# Designing a minibinder for an Acidobacteriota histidine kinase

The target is a signal transduction histidine kinase dimerisation/phosphoacceptor domain-containing protein from Acidobacteriota.

Target sequence: MELEPISRKAYAFAEIKSKSGIPWRGAIISHRLETPFDSIESALEYMNLLLEATRESQEQVETEIVRTDSRLARRKQALQLVSHKLAKLSSHIATSRCILNDLRMLRRLLLEERKPPEDPSIA

Starting binder: MDKIEELIEVFEEQLKDMLEIMEDLREVAEDDDDDSDFGDNFRFLDAAVDGILDFFEVLLQIFGEENPDKAEEYAEQFEEFAEAFRRLR

Modelled complex:
């Protein structure tokens, strides 16, 4: 029985990698970004997927800690450290989501500033 | 652009966390005969690192237009992370 719910998310991230063999860093350099804010939504989506997968990975690690034979003390300690670091990573991902949301709001304000059309009287 | 710099710094923390986790997962897999569960976790982080590094470069490009000297400092950290991940992979 396959009990690895994060493996599907890991495969989704692996499928994001291009088969062209060009490194992601090189792909960004060759990309022509029209505005820096065009990537905010994709960054938010990426952070959401990353946070979800990180939390599932932590759950898997916690299950492994329970399953690990008490005679394997080093393995249990290593898994506990991994779980702790996954919690730290989750916290940092959540923070980056907050910042990205702030940037999205700023972009919205900036775009409205660029569009000084007639009064919207839409209120 | 205080929000851009905040994001750069949080991405640095994410990369540091990911590096440490990947190192630990590699050690667990090497010490054990069943590494399929941790192999998936390692591949997940490996793919995520590429995405984070890509966004880091974009953030450095944006930030560098307004603060090129500090952007260079962050770029040095970016290259250190990229090198460290290459060694792990």
């Amino acid at each position: 029985m396959e009990l690895e719910p994060i493996s599907r998310k890991a495969y989704a991230f692996a499928e994001i990698k291009s088969k062209s063999g060009i490194p992601w860093r090189g792909a960004i350099i060759s990309h022509r970004l029209e505005t820096p804010f065009d990537s905010i939504e994709s960054a938010l989506e990426y952070m959401n997927l990353l946070l979800e997968a990180t939390r599932e990975s932590q759950e898997q690690v916690e299950t492994e800690i329970v399953r690990t034979d008490s005679r394997l003390a080093r393995r249990k300690q290593a898994l506990q450290l991994v779980s702790h670091k996954l919690a730290k990573l989750s916290s940092h991902i959540a923070t980056s989501r907050c910042i990205l949301n702030d940037l999205r709001m700023l972009r919205r304000l900036l775009l409205e500033e660029r569009k000084p059309p007639e009064d919207p009287s839409i209120a | 652009m205080d929000k851009i710099e905040e994001l750069i710094e949080v991405f640095e923390e994410q990369l540091k966390d990911m590096l440490e986790i990947m190192e630990d997962l590699r050690e667990v897999a090497e010490d054990d005969d069943d590494d399929s569960d941790f192999g998936d976790n390692f591949r997940f982080l490996d793919a995520a690192v590429d995405g984070i590094l890509d966004f880091f470069e974009v953030l450095l490009q944006i930030f560098g237009e307004e603060n090129p000297d500090k952007a260079e400092e962050y770029a040095e950290q970016f290259e250190e992370f990229a090198e460290a991940f290459r060694r792990l992979r």

All structures and binding outcomes here are computed predictions, not measurements.

## Step 1

In the starting binder, our first template, Asp17 contacts target Leu89, salt-bridges to Lys88 and hydrogen-bonds to His92. Binder Val28 grazes the target, and Asp46 has no steady partner. What does D17W+V28E+D46W do?

Result: Predicted affinity decreases sharply, so the template stays. The binder shifts, and Trp17 rests against target His92 without either polar bond. That loss may contribute, though no change is tested alone.

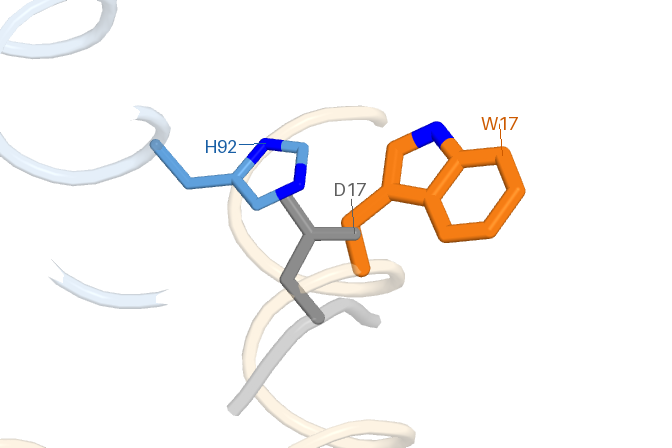
D17W near target His92, with the old binder laid onto the new pose; old side chains are gray, new ones orange and target residues blue. These views use one predicted model apiece and draw its polar contacts as dashes; the text goes by what most predictions agree on, which may be fewer bonds.

## Step 2

Binder Ile21 lies against target Lys85, Leu86 and Leu89, Asp40 touches target Ser7, and Asn41 hydrogen-bonds to target Ser57. How does I21D+D40K+N41D fare?

Result: It comes out far behind in the prediction and is dropped. No reliable binding arrangement emerges. Placing a charge beside two leucines is one plausible cause.

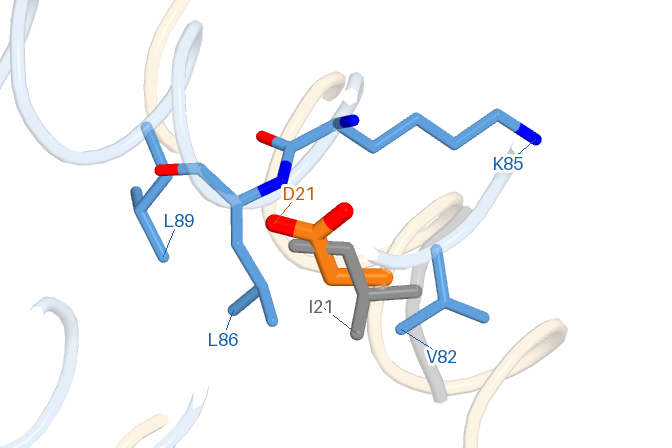
I21D, laid onto the earlier pose, with target Lys85, Leu86 and Leu89.

## Step 3

Binder Gln14 sits against target Leu89, His92 and Ile93, hydrogen-bonding to Ser96 and the His92 backbone. What follows from Q14L?

Result: Predicted affinity barely moves, and Gln14 stays. Leucine keeps the packing without the hydrogen bonds, suggesting that they are dispensable or that hydrophobic contact compensates.

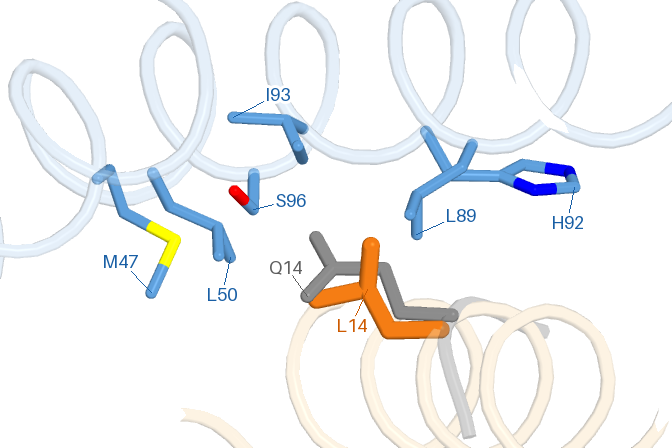
Q14L among target Leu89, His92, Ile93 and Ser96.

## Step 4

Binder Asp50 forms a salt bridge with target Lys17, while Gly51 only brushes target Tyr46. What is the effect of D50I+G51N?

Result: Predicted affinity increases greatly, making this the template. Ile50 has no steady partner, but Asn51 packs and hydrogen-bonds with target Tyr46. The binder resettles, bringing its Leu7 against target Asp102 and Leu103. Replacing glycine may also steady the second helix, but the two changes cannot be credited separately.

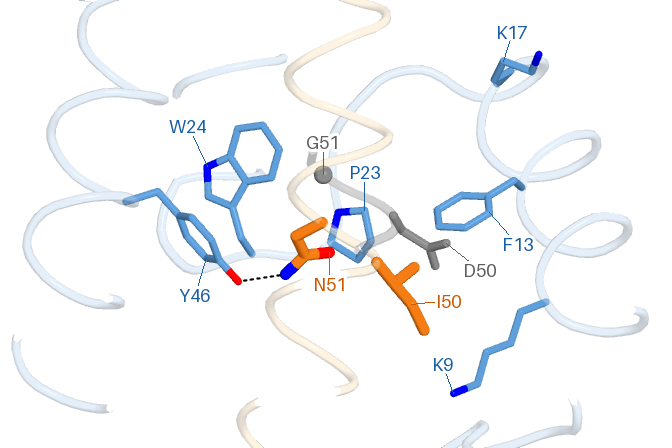
G51N and D50I with target Lys17, Trp24 and Tyr46.

## Step 5

Binder Asp54 skims target Trp24, and Phe85, in the third helix, has no lasting target contact. How does D54K+F85W compare?

Result: The pair comes out behind in the prediction and is discarded. Neither new residue engages the target steadily. The binder moves, and its Ile8 and Met18 lose hydrophobic contacts, so the cost may be indirect.

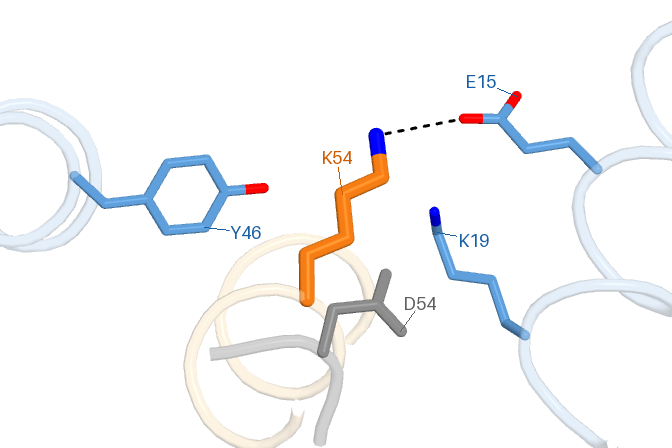
D54K near target Glu15, Lys19 and Tyr46, with the old binder laid onto the new pose.

## Step 6

Binder Phe11 nestles among target Met47, Ser96, Ile99 and Leu100. What happens with F11Y?

Result: Predicted affinity decreases steeply, so Phe11 stays. The model finds no dependable placement for the binder. Tyrosine adds only a hydroxyl, which suggests that this mostly hydrophobic pocket tolerates little extra bulk or polarity.

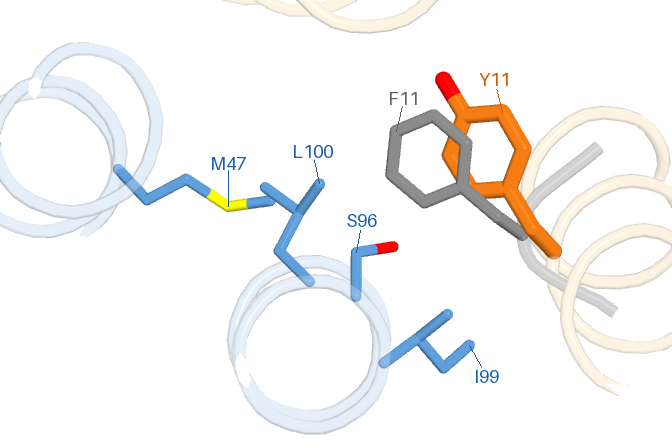
F11Y with target Met47, Ser96, Ile99 and Leu100.

## Step 7

Binder Ile4 touches target Leu103 and Leu106. What does its isomer do in I4L?

Result: The variant falls far behind in the prediction, and Ile4 is kept. Leu4 holds only target Leu106, and binder Ile8 also loses target Leu103 as the pose moves. With size and hydrophobicity so alike, side-chain branching probably matters here.

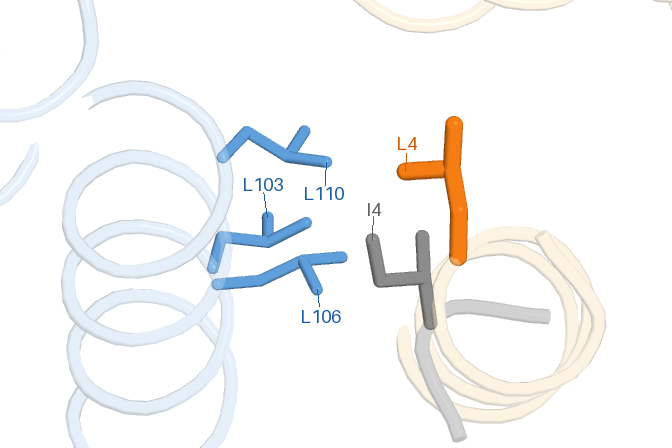
I4L beside target Leu103, Leu106 and Leu110.

## Step 8

Binder Ile62 meets target Pro36, Ile40 and Arg107. How does I62Q perform?

Result: The prediction is about level, leaving the template unchanged. Gln62 keeps target Pro36, gives up Ile40 and hydrogen-bonds to Arg107. The new bond may offset the lost packing.

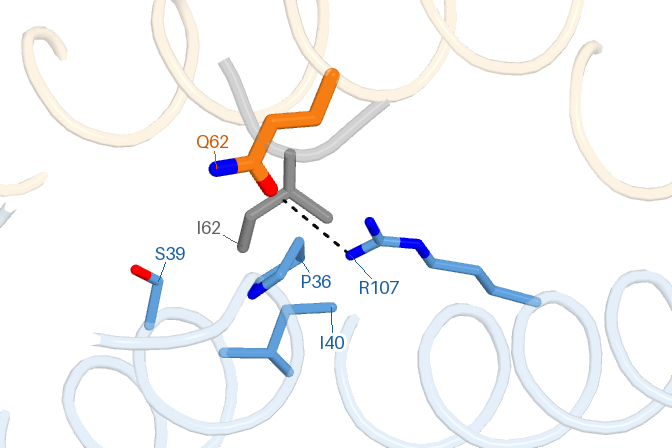
I62Q with target Pro36, Ile40 and Arg107.

## Step 9

Binder Lys3 rests on target Leu106, Glu13 has no steady partner, and Val28 barely reaches target Val82. Where does K3P+E13A+V28L land?

Result: It comes out ahead in the prediction and becomes the template. Pro3 only grazes the target and Ala13 remains free, while Leu28 packs against target Leu81 and Val82. Binder Asn51 and Phe55 also gain target Phe37. Leucine's longer hydrophobic reach is a plausible contributor and fits the poor showing of the Glu28 variant, though neither change is isolated.

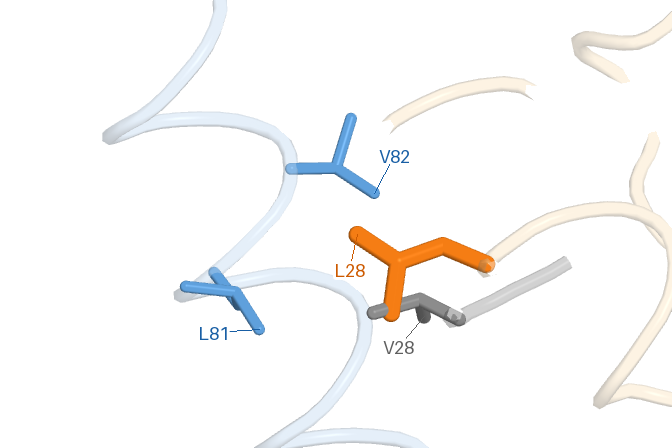
V28L beside target Leu81 and Val82.

## Step 10

Binder Arg43 has no regular partner, Ala47 touches target Ile22, and Phe78 touches target Phe13. What does R43L+A47L+F78L bring?

Result: Predicted affinity decreases, and the changes are dropped. Leu47 meets target Ile16 and Lys17 instead, while Leu43 and Leu78 make no steady contact. Losing the aromatic pairing, or disturbing the binder's own packing, could be responsible.

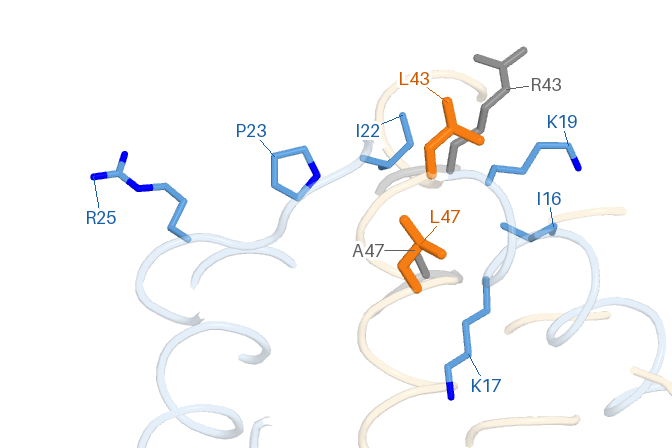
A47L and R43L near target Ile16, Lys17 and Ile22.

## Step 11

Binder Leu53 contacts target Phe13. Binder Glu66 salt-bridges to target Arg107 and makes a backbone hydrogen bond with Arg114. What comes of L53Q+E66K?

Result: The template stays, as this pair comes out behind in the prediction. Gln53 loses target Phe13, and Lys66 touches only target Leu110. A positive charge probably suits the nearby arginines poorly, although the lost hydrophobic contact may also count.

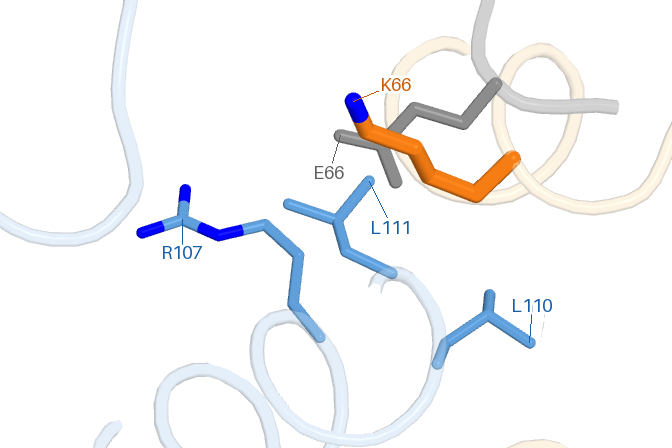
E66K with target Arg107, Leu110 and Leu111.

## Step 12

Binder Leu53 again starts against target Phe13, while Leu59 lies among target Ile40, Leu100 and Leu103. How does L53D+L59K fare?

Result: A large decrease in predicted affinity rules the pair out. Asp53 has no steady partner, and Lys59 merely brushes target Phe37 in a shifted pose. Both changes put charges where hydrophobic packing was, which is likely costly.

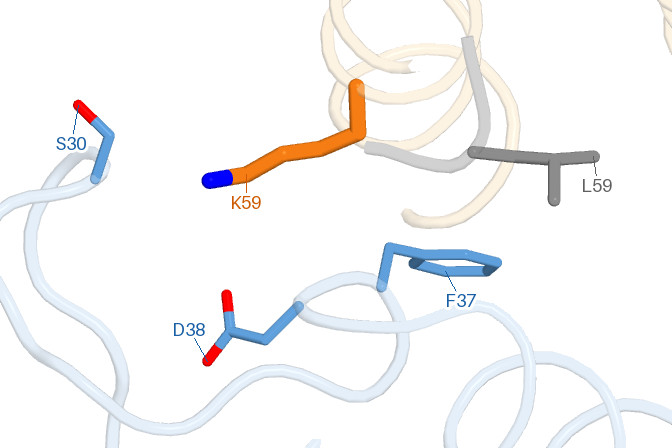
L59K near target Phe37 and Asp38, with the old binder laid onto the new pose.

## Step 13

Binder Gln14 now hydrogen-bonds to target His92 and touches Thr95. What does Q14H do?

Result: Predicted affinity holds roughly steady, and the template is retained. Histidine reproduces both contacts. Together with the leucine variant, this suggests a tolerant position.

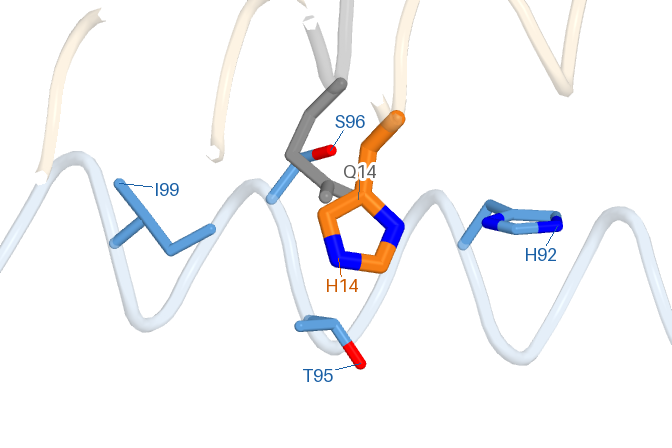
Q14H with target His92, Thr95 and Ser96.

## Step 14

Binder Ile8 touches target Leu103, and Phe11 occupies the pocket of target Met47, Ser96, Ile99 and Leu100. What is the effect of I8L+F11W?

Result: The pair comes out far behind in the prediction and is set aside. Both residues keep their partners, and Trp11 adds a hydrogen bond to target Ser96. However, binder Leu7 loses target Ile99, and binder Leu59 loses target Leu100. A larger ring may displace its neighbors, consistent with F11Y, but I8L could share the cost.

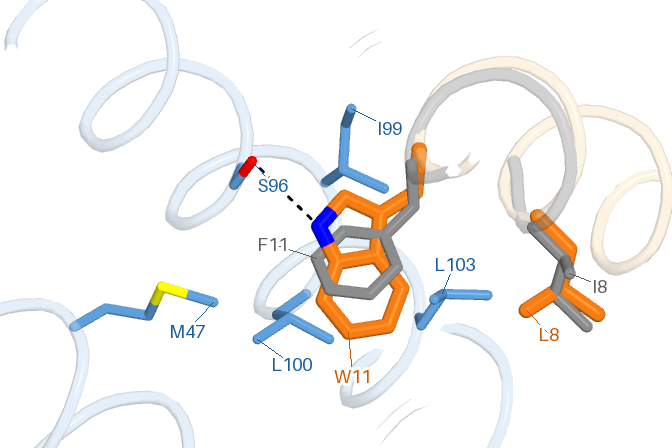
F11W and I8L with target Met47, Ser96, Leu100 and Leu103.

## Step 15

Binder Leu7 lies along target Ile99, Asp102 and Leu103. What follows from L7R?

Result: There is little difference in predicted affinity, so Leu7 stays. Arg7 packs against target Ile99, Leu103 and Leu106 and salt-bridges to Asp102. Its long stem may stand in for leucine, but the salt bridge brings no clear net benefit.

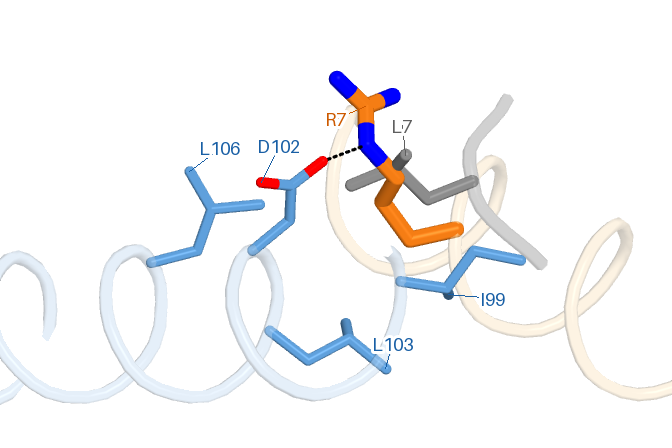
L7R with target Ile99, Asp102, Leu103 and Leu106.

## Step 16

Binder Val58 leans on target Phe37. How does V58K compare?

Result: Predicted affinity increases, and Lys58 joins the template. It still touches target Phe37, so its own contacts do not explain the gain. The shifted pose may help: binder Met18, Met22 and Leu25 gain target Met47, Leu89 and Leu86, respectively, although some second-helix contacts are lost.

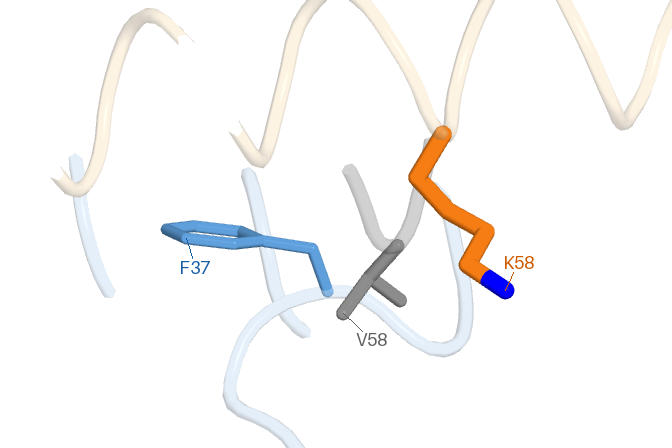
V58K beside target Phe37.

## Step 17

Binder Glu6 and Asp35 lack steady partners, and Asn41 just reaches target Ser57 and Gln60. What does E6Q+D35N+N41I do?

Result: The prediction is essentially tied, and the template stands. Gln6 meets target Ile99, Asn35 grazes target Arg75, and Ile41 packs against target Ser57 and Gln60. These gains may be offset as binder Ile4 slips off target Leu106 and Leu110.

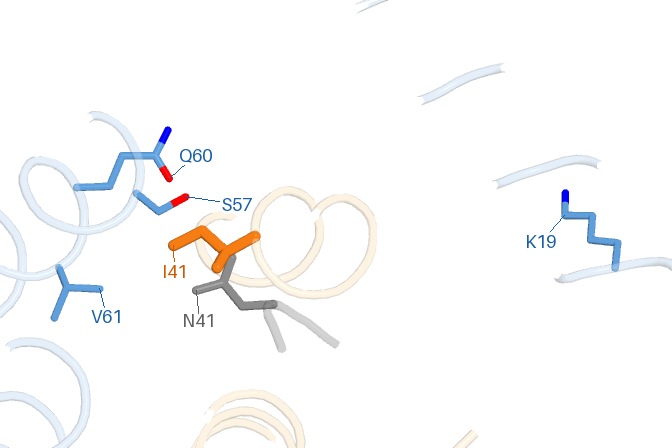
N41I near target Ser57, Gln60 and Val61.

## The final design

The best design carries K3P+E13A+V28L+D50I+G51N+V58K. It comes out far ahead of the starting binder in the prediction, with a confidently modelled interface.

Final binder: MDPIEELIEVFEAQLKDMLEIMEDLRELAEDDDDDSDFGDNFRFLDAAVINILDFFEKLLQIFGEENPDKAEEYAEQFEEFAEAFRRLR

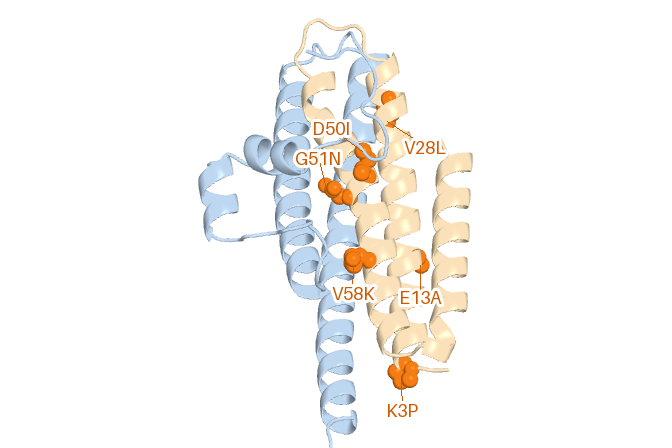
The final complex, with the target pale blue, the binder pale orange and side chains that differ from the start as orange spheres.

## What this target wants

The predictions favor a hydrophobic stripe along the binder's first helix, following the target from Leu110 to Leu81. Shape appears most critical at binder Ile4 and Phe11, where even close relatives fare poorly. Binder Met18, Ile21, Leu25 and Leu28 continue the stripe. Position 7 accepts leucine or arginine, and position 14 accepts glutamine, leucine or histidine.

On the binder's second helix, the favored design sets Asn51 against target Tyr46, Phe55 among target Phe37, Ala43, Met47 and Leu100, and Leu59 against target Ile40. Lysine is preferred to valine at position 58, while position 62 takes isoleucine or glutamine. The binder's acidic Asp24, Asp32 and Glu66 pair with target Lys85, Arg75 and Arg107, respectively.

The predictions argue against enlarging binder Phe11 or swapping Ile4 for leucine. With less certainty, since these changes come in groups, they also disfavor charges at binder positions 21 and 59, polar residues at 53 and a charge reversal at 66. An added hydrogen bond or salt bridge does not by itself ensure higher predicted affinity.